# Side-chain requirements of a minibinder against restriction endonuclease subunit S

The starting design was a helical minibinder of 67 residues, modelled against a helical stretch of restriction endonuclease subunit S from Bacteroidota. All structures and binding effects described here were computed, not measured.

Target sequence: MRTLTQIANIQTGIYTKSESFGEIMYLQVKHFDENGVFISTFIPDLSLNPQIEKHLLLEGDILFAAKGTKNFAVKYDNKIGRCVASSTFLIIKIKKEFHNSIASDFICWYLNHPKTQEILKSKARGSSMPSISKVDLMELELKIPSFEKQNLIIKIAFLQKKEQNIYKKLEQIKDKYIQNSLISAINN

Starting design: DFFKEFQKVLDLVEELRGNPEAEKALEVFYERVKAMYILNGGKDSPEIKKMFKLFEILLKYFKKKKK

Computed backbone of the complex, before any changes:
């Protein structure tokens, strides 16, 4: 059993004002759906300067949406483009010594698991709009299985999500078929 | 329950025969079940082994019917 702070450094995102143009995208929670999927286009709205450069996200960094009603984890993919995270995110950076033994996608899966979400939300008590603190994340306990098991878990979770999306498409197709058949029955 | 999930996939594939998304659903489900088998030790279970054979037969059947 380990705590998250034993395997990762956790940082708060930055507060800054976005501009009309730039080189770097300022990621906010609104750019993601309730499942942590990036639903926006890359629209750079920050100019590069030394302060912004220090906070550039790196491949494998994990963004955790800690404030408000949307609580999710998502792995930063540098194919999006150069980004920094807003202060509504906590940024989880797996320590170098664990890069060959702990997968970022596994940590994302664990953080998004309903049981983990229940634990984190139970710590964020008080108001109707609770916020998960950096300390709550740091103290989160987890078991790290072998790297092979981590990758199998990630693969299964990905395939299950892909299945759900295909089933939704098939349900929509079936509904349209029934609707068309019923309308056609009026003419017969 | 594996049987409930399997039956759900079969029903969708049968109702929407010829639809590429239905065939894709069966393939993705098969890959997930294989990964779960490996995660659980990768040992021969008569039930799981029989299920894999059935999946392979169904995949061949539906691909043949598309021609």
């Amino acid at each position: 059993m380990r705590t998250l702070t034993q395997i990762a450094n956790i940082q708060t995102g930055i507060y800054t004002k976005s501009e009309s143009f730039g080189e770097i995208m300022y990621l906010q929670v609104k750019h993601f759906d309730e499942n942590g999927v990036f639903i926006s286009t890359f629209i750079p709205d920050l100019s590069l300067n030394p302060q912004i450069e220090k906070h550039l996200l790196l491949e494998g960094d994990i963004l955790f949406a800690a404030k408000g009603t949307k609580n999710f984890a998502v792995k930063y993919d540098n194919k999006i483009g150069r980004c920094v995270a807003s202060s509504t995110f906590l940024i989880i950076k797996i320590k170098k010594e664990f890069h060959n033994s702990i997968a970022s996608d596994f940590i994302c899966w664990y953080l998004n698991h309903p049981k983990t979400q229940e634990i984190l939300k139970s710590k964020a008590r008080g108001s109707s709009m609770p916020s998960i603190s950096k300390v709550d994340l740091m103290e989160l306990e987890l078991k790290i299985p072998s790297f092979e098991k981590q990758n199998l878990i990630i693969k299964i979770a990905f395939l299950q999500k892909k299945e759900q999306n295909i089933y939704k498409k098939l349900e929509q197709i079936k509904d349209k078929y029934i609707q068309n058949s019923l309308i056609s029955a009026i003419n017969n | 329950d594996f049987f409930k999930e399997f039956q759900k996939v079969l029903d969708l594939v049968e109702e929407l025969r010829g639809n590429p998304e239905a065939e894709k659903a069966l393939e993705v489900f098969y890959e997930r079940v294989k990964a779960m088998y490996i995660l659980n030790g990768g040992k021969d279970s008569p039930e799981i082994k029989k299920m894999f054979k059935l999946f392979e037969i169904l995949l061949k059947y539906f691909k043949k019917k598309k021609k």

The binder's second helix supplied most of the interface. At one end, its Leu39 lay against target Lys149, Leu152, Ile153 and Ile156, and near the middle its Arg32 formed a salt bridge with target Glu163. At the other end, the first helix and the following loop met target Tyr167, Leu170 and Lys174. All mutations below were made in the binder.

## 1. Positions 16, 21, 25 and 35

With Leu16→Gln, Glu21→Asp, Ala25→Val and Ala35→Lys, predicted affinity fell sharply. Leu16 and Glu21 had touched target Leu170, while Ala25 and Ala35 had met target Tyr167 and Ile156, respectively. The variant could not be placed reliably. Polar groups beside hydrophobic target residues may have been costly, but no mutation could be blamed individually.

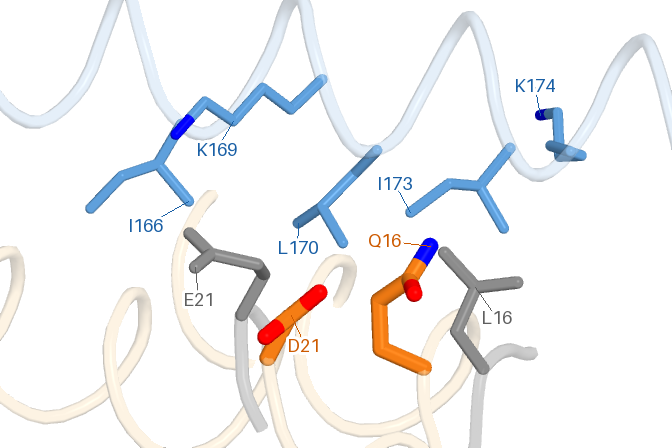
Glu21→Asp and Leu16→Gln are overlaid on the earlier pose near target Lys169, Leu170 and Ile173, with old side chains gray, new ones orange and target residues blue. Throughout, dashed lines are the polar contacts of just the one model drawn; the text goes by what most predictions agree on, which may be fewer bonds.

## 2. Positions 16, 22, 35 and 39

The combination of Leu16→Met, Ala22→Arg, Ala35→Val and Leu39→Val came out far behind in the prediction. Leu16 and, marginally, Ala22 had touched target Leu170, while Ala35 and Leu39 shared target Ile156. Shortening residue 39 may have uncovered hydrophobic surface, although no dependable complex emerged to show this.

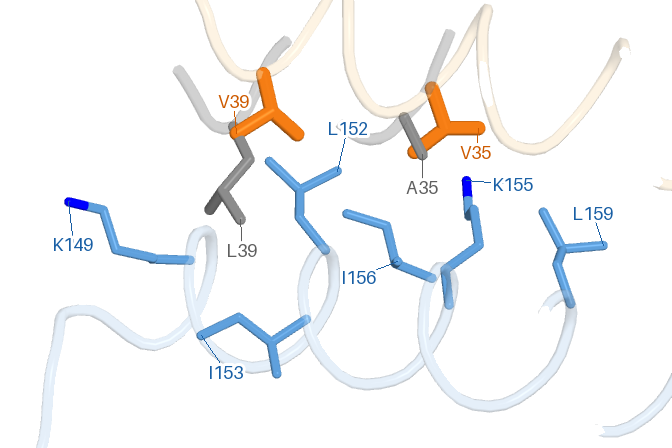
Leu39→Val and Ala35→Val are shown beside target Leu152, Ile153 and Ile156.

## 3. Position 28

Val28→Ala alone was predicted to be severely damaging. Valine had rested against target Leu159, Lys162 and Glu163, and with alanine the binder's placement became uncertain. The starting interface, at least, seemed to depend on the packing provided by valine's extra methyl groups.

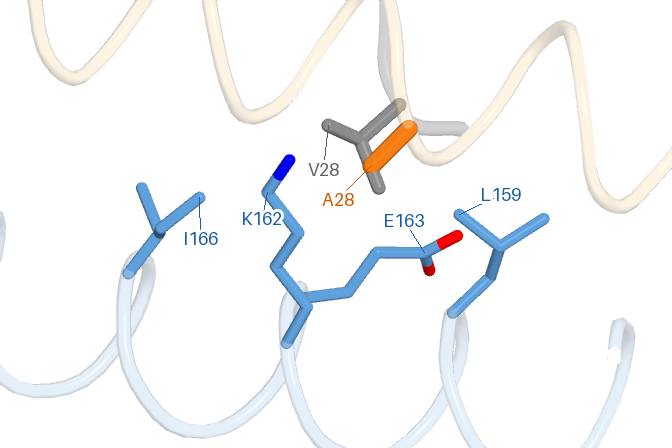
Val28→Ala is shown with target Leu159, Lys162, Glu163 and Ile166.

## 4. Position 31

Glu31→Gln was predicted to be tolerated, with essentially no change, and was not retained. Both side chains only grazed target Leu159, suggesting that the charge contributed little in this design.

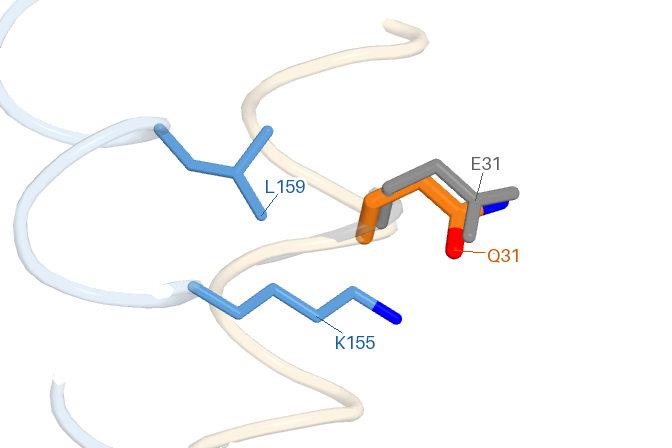
Glu31→Gln appears near target Lys155 and Leu159.

## 5. Positions 15, 32, 35 and 39

Glu15→Trp, Arg32→Trp, Ala35→Val and Leu39→Trp together caused a steep fall in predicted affinity. Glu15 and Arg32 had formed salt bridges with target Lys174 and Glu163, which tryptophan cannot replace. Added bulk might also have crowded target Ile156, but the model was too uncertain to reveal new contacts.

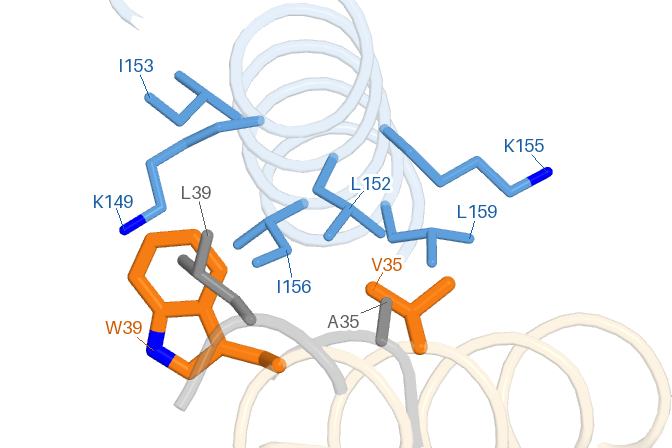
Leu39→Trp and Ala35→Val are drawn with target Lys149, Leu152, Ile153 and Ile156.

## 6. Positions 21 and 22

The variant carrying Glu21→Ile and Ala22→Phe came out far behind in the prediction. Both original residues had lain by target Leu170, the alanine only just reaching it. No reliable arrangement was found afterwards, so the contacts left the loss unexplained.

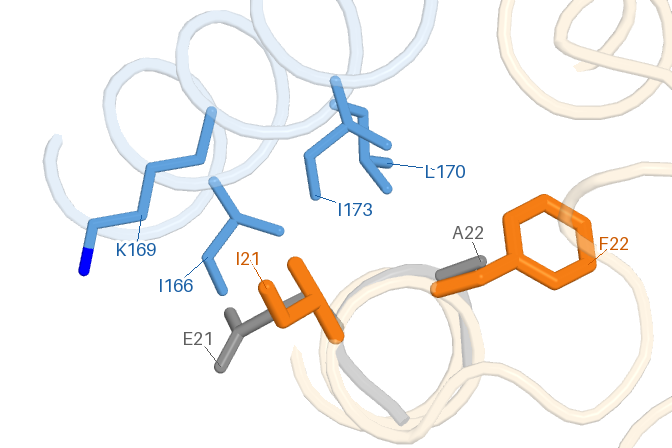
Glu21→Ile and Ala22→Phe are shown near target Ile166, Lys169, Leu170 and Ile173.

## 7. Position 29

With Phe29→Trp, predicted affinity fell. Both rings contacted target Glu163, so the contacts offered no explanation, though the larger indole may have fitted less comfortably.

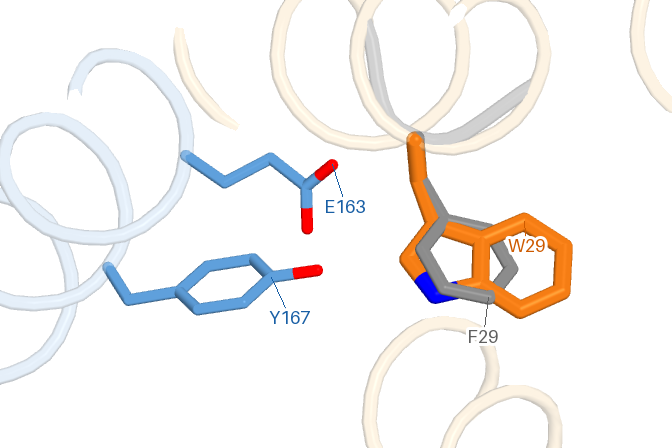
Phe29→Trp appears beside target Glu163 and Tyr167.

## 8. Positions 12 and 16

Leu12→Gln with Leu16→Tyr was predicted to be damaging. Both leucines had covered target Leu170, with Leu12 also reaching target Tyr167, and the variant had no trustworthy placement. A polar glutamine may have disrupted this hydrophobic cluster, but its effect was not separated from the tyrosine's.

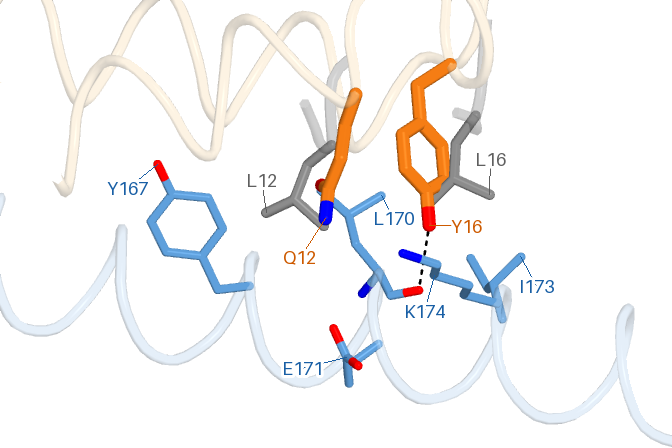
Leu16→Tyr and Leu12→Gln are drawn with target Tyr167, Leu170 and Lys174.

## 9. Positions 12, 16, 32 and 36

After Leu12→Trp, Leu16→Met, Arg32→Ile and Met36→Ile, predicted affinity fell a long way. Arg32 had extended across target Ile156, Leu159 and Gln160 and paired with Glu163. Isoleucine has neither that reach nor that charge, which plausibly contributed, although the new interface could not be resolved.

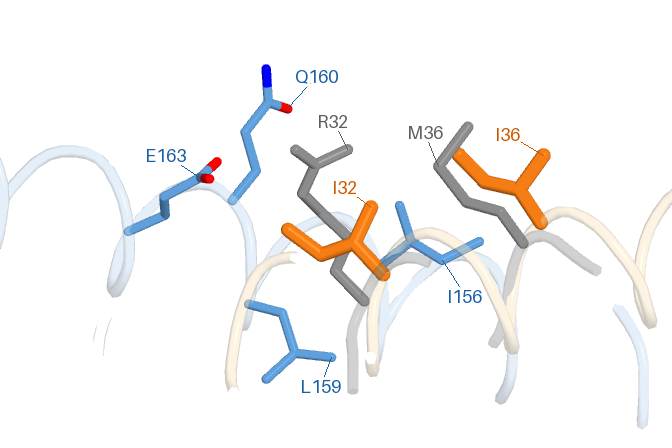
Arg32→Ile and Met36→Ile are shown with target Ile156, Leu159, Gln160 and Glu163.

## 10. Positions 16 and 22

Leu16→Glu with Ala22→Leu came out behind in the prediction, leaving the starting sequence as the best design so far. The binding geometry became uncertain. One possible cost was placing a carboxylate where Leu16 had shielded target Leu170.

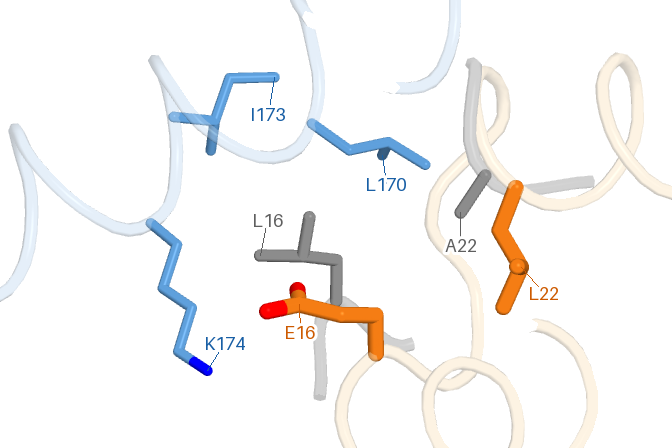
Leu16→Glu and Ala22→Leu appear near target Leu170, Ile173 and Lys174.

## 11. Position 38

Ile38→Glu was predicted to be advantageous and was carried forward. Glutamate touched target Leu152 just as isoleucine had, so the contacts did not account for the gain. A charged side chain may simply have suited the edge of the interface.

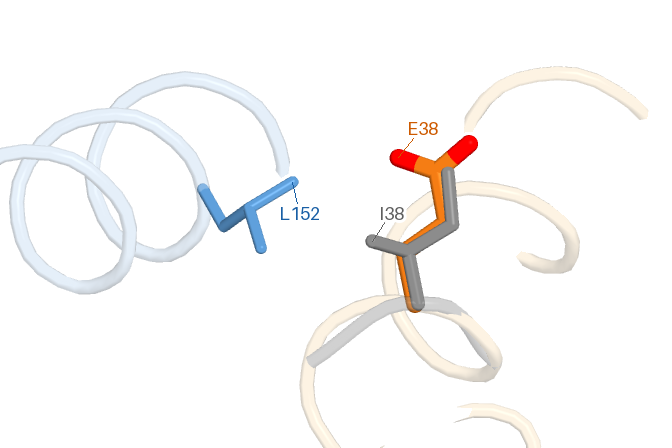
Ile38→Glu is shown beside target Leu152.

## 12. Position 16

When Leu16→Phe was added, predicted affinity rose, and the mutation was kept. Leucine had met only target Leu170, whereas phenylalanine also reached Ile173 and Lys174. The broad nonpolar ring probably covered this patch more fully. Elsewhere, binder Ala25 took over contact with target Ile166 from Val28, and binder Ala22 drew away from target Leu170.

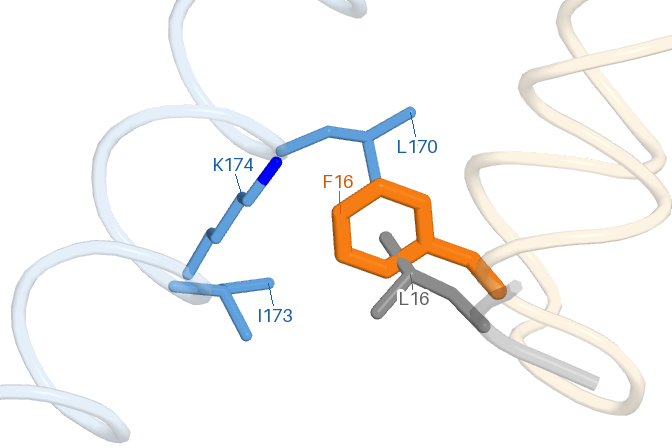
Leu16→Phe is drawn with target Leu170, Ile173 and Lys174.

## 13. Positions 25 and 36

The variant adding Ala25→Leu and Met36→Trp came out ahead in the prediction and became the best design so far. Where alanine had touched target Ile166, leucine spanned Glu163, Ile166 and Tyr167. Tryptophan preserved methionine's contact with target Ile156. Binder Glu21 and Ala22 also gained contact with target Lys169 and Leu170, respectively. Better filling around position 25 was a plausible cause, but neither mutation was tested alone.

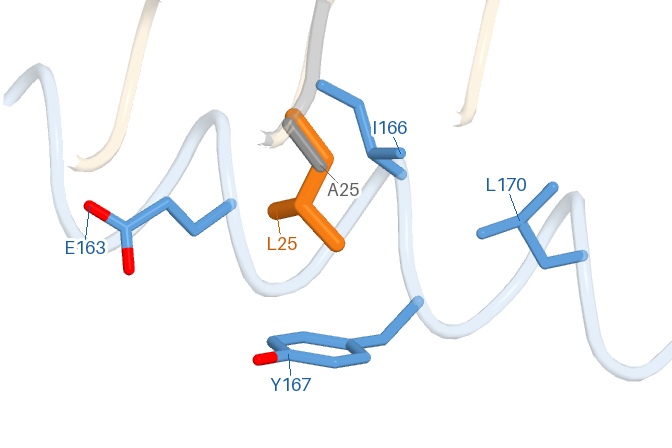
Ala25→Leu appears with target Glu163, Ile166, Tyr167 and Leu170.

## 14. Positions 8, 21, 24 and 28

With Lys8→Arg, Glu21→Leu, Lys24→Glu and Val28→Ala, predicted affinity rose, and all four were carried forward. Arg8 reached target Tyr167, whereas the lysine had made no lasting contact. Leu21 gave up a salt bridge to target Lys169 but lay against that residue and Leu170. Reversing the charge at position 24 replaced a likely repulsion from target Lys162 with a salt bridge. Binder Glu31 also paired with target Lys155, while binder Ala22 left target Leu170.

Ala28 kept only the contact with target Glu163. Since Val28→Ala alone had been severely damaging in the prediction, the other changes, here or earlier, probably compensated for it.

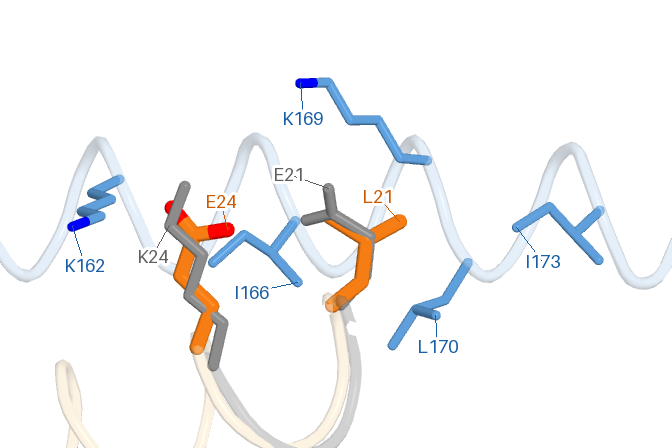
Glu21→Leu and Lys24→Glu are shown with target Lys162, Ile166, Lys169 and Leu170.

## 15. Positions 11 and 57

Asp11→Ala and Ile57→Arg left predicted affinity about level and were not adopted. Neither position, in the first and third helices respectively, engaged the target consistently before or after. Binder Ala28 lost its contact with target Glu163 at no evident cost.

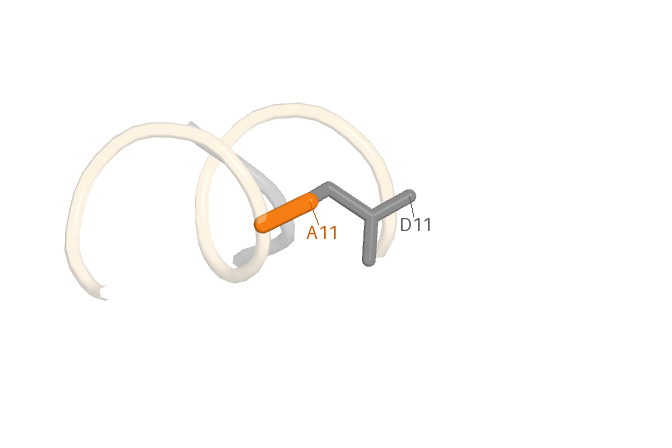
Asp11→Ala is shown with no target residue near enough to draw.

## 16. Positions 21, 25, 29 and 39

Leu21→Phe, Leu25→Met, Phe29→Met and Leu39→Ile were predicted to be severely damaging together and were discarded. Phe21 gained target Ile173, and Met29 preserved a backbone hydrogen bond to target Glu163. However, binder residues 25 and 28 lost Glu163, Ile39 lost target Lys149 and Ile156, and Leu12 lost target Tyr167. Because every replacement was hydrophobic, side-chain shape probably mattered.

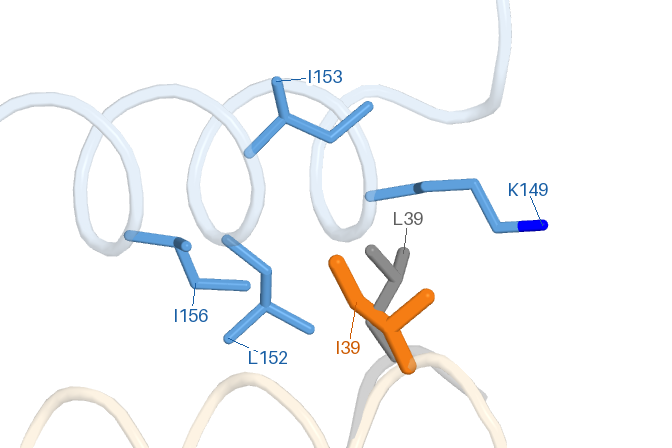
Leu39→Ile is drawn with target Lys149, Leu152, Ile153 and Ile156.

## The final design and what the target favors

Variant 14 was the best overall, far ahead of the starting design in the prediction. It carried Lys8→Arg, Leu16→Phe, Glu21→Leu, Lys24→Glu, Ala25→Leu, Val28→Ala, Met36→Trp and Ile38→Glu, and its interface was modelled with confidence.

Final design: DFFKEFQRVLDLVEEFRGNPLAEELLEAFYERVKAWYELNGGKDSPEIKKMFKLFEILLKYFKKKKK

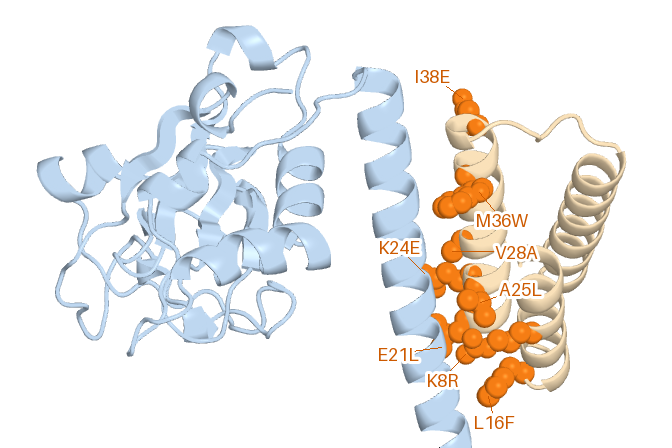
The final complex is shown with the target pale blue, the binder pale orange and side chains that differ from the start as orange spheres.

The predictions favored well-fitted hydrophobic side chains along the target's helical surface. Binder Leu39, Ala35 and Trp36 covered the region around target Ile156, while binder Leu12, Phe16, Leu21 and Leu25 covered the stretch from target Ile166 to Ile173. Between them, binder position 29 did better with phenylalanine than tryptophan.

Complementary charges accompanied this packing: binder Arg32 paired with target Glu163, and binder Glu15, Glu24 and Glu31 with target Lys174, Lys162 and Lys155. The match was imperfect, as binder Glu5 and Glu38 remained near target Glu163 and Glu148. Only Phe16 and Glu38 were shown individually to raise predicted affinity.

The predictions argued against shrinking position 28 without support elsewhere. They also disfavored variants that replaced Arg32 or Leu39, enlarged Ala22 or Ala35, or put polar side chains at positions 12 and 16, although those changes were tested only in combination.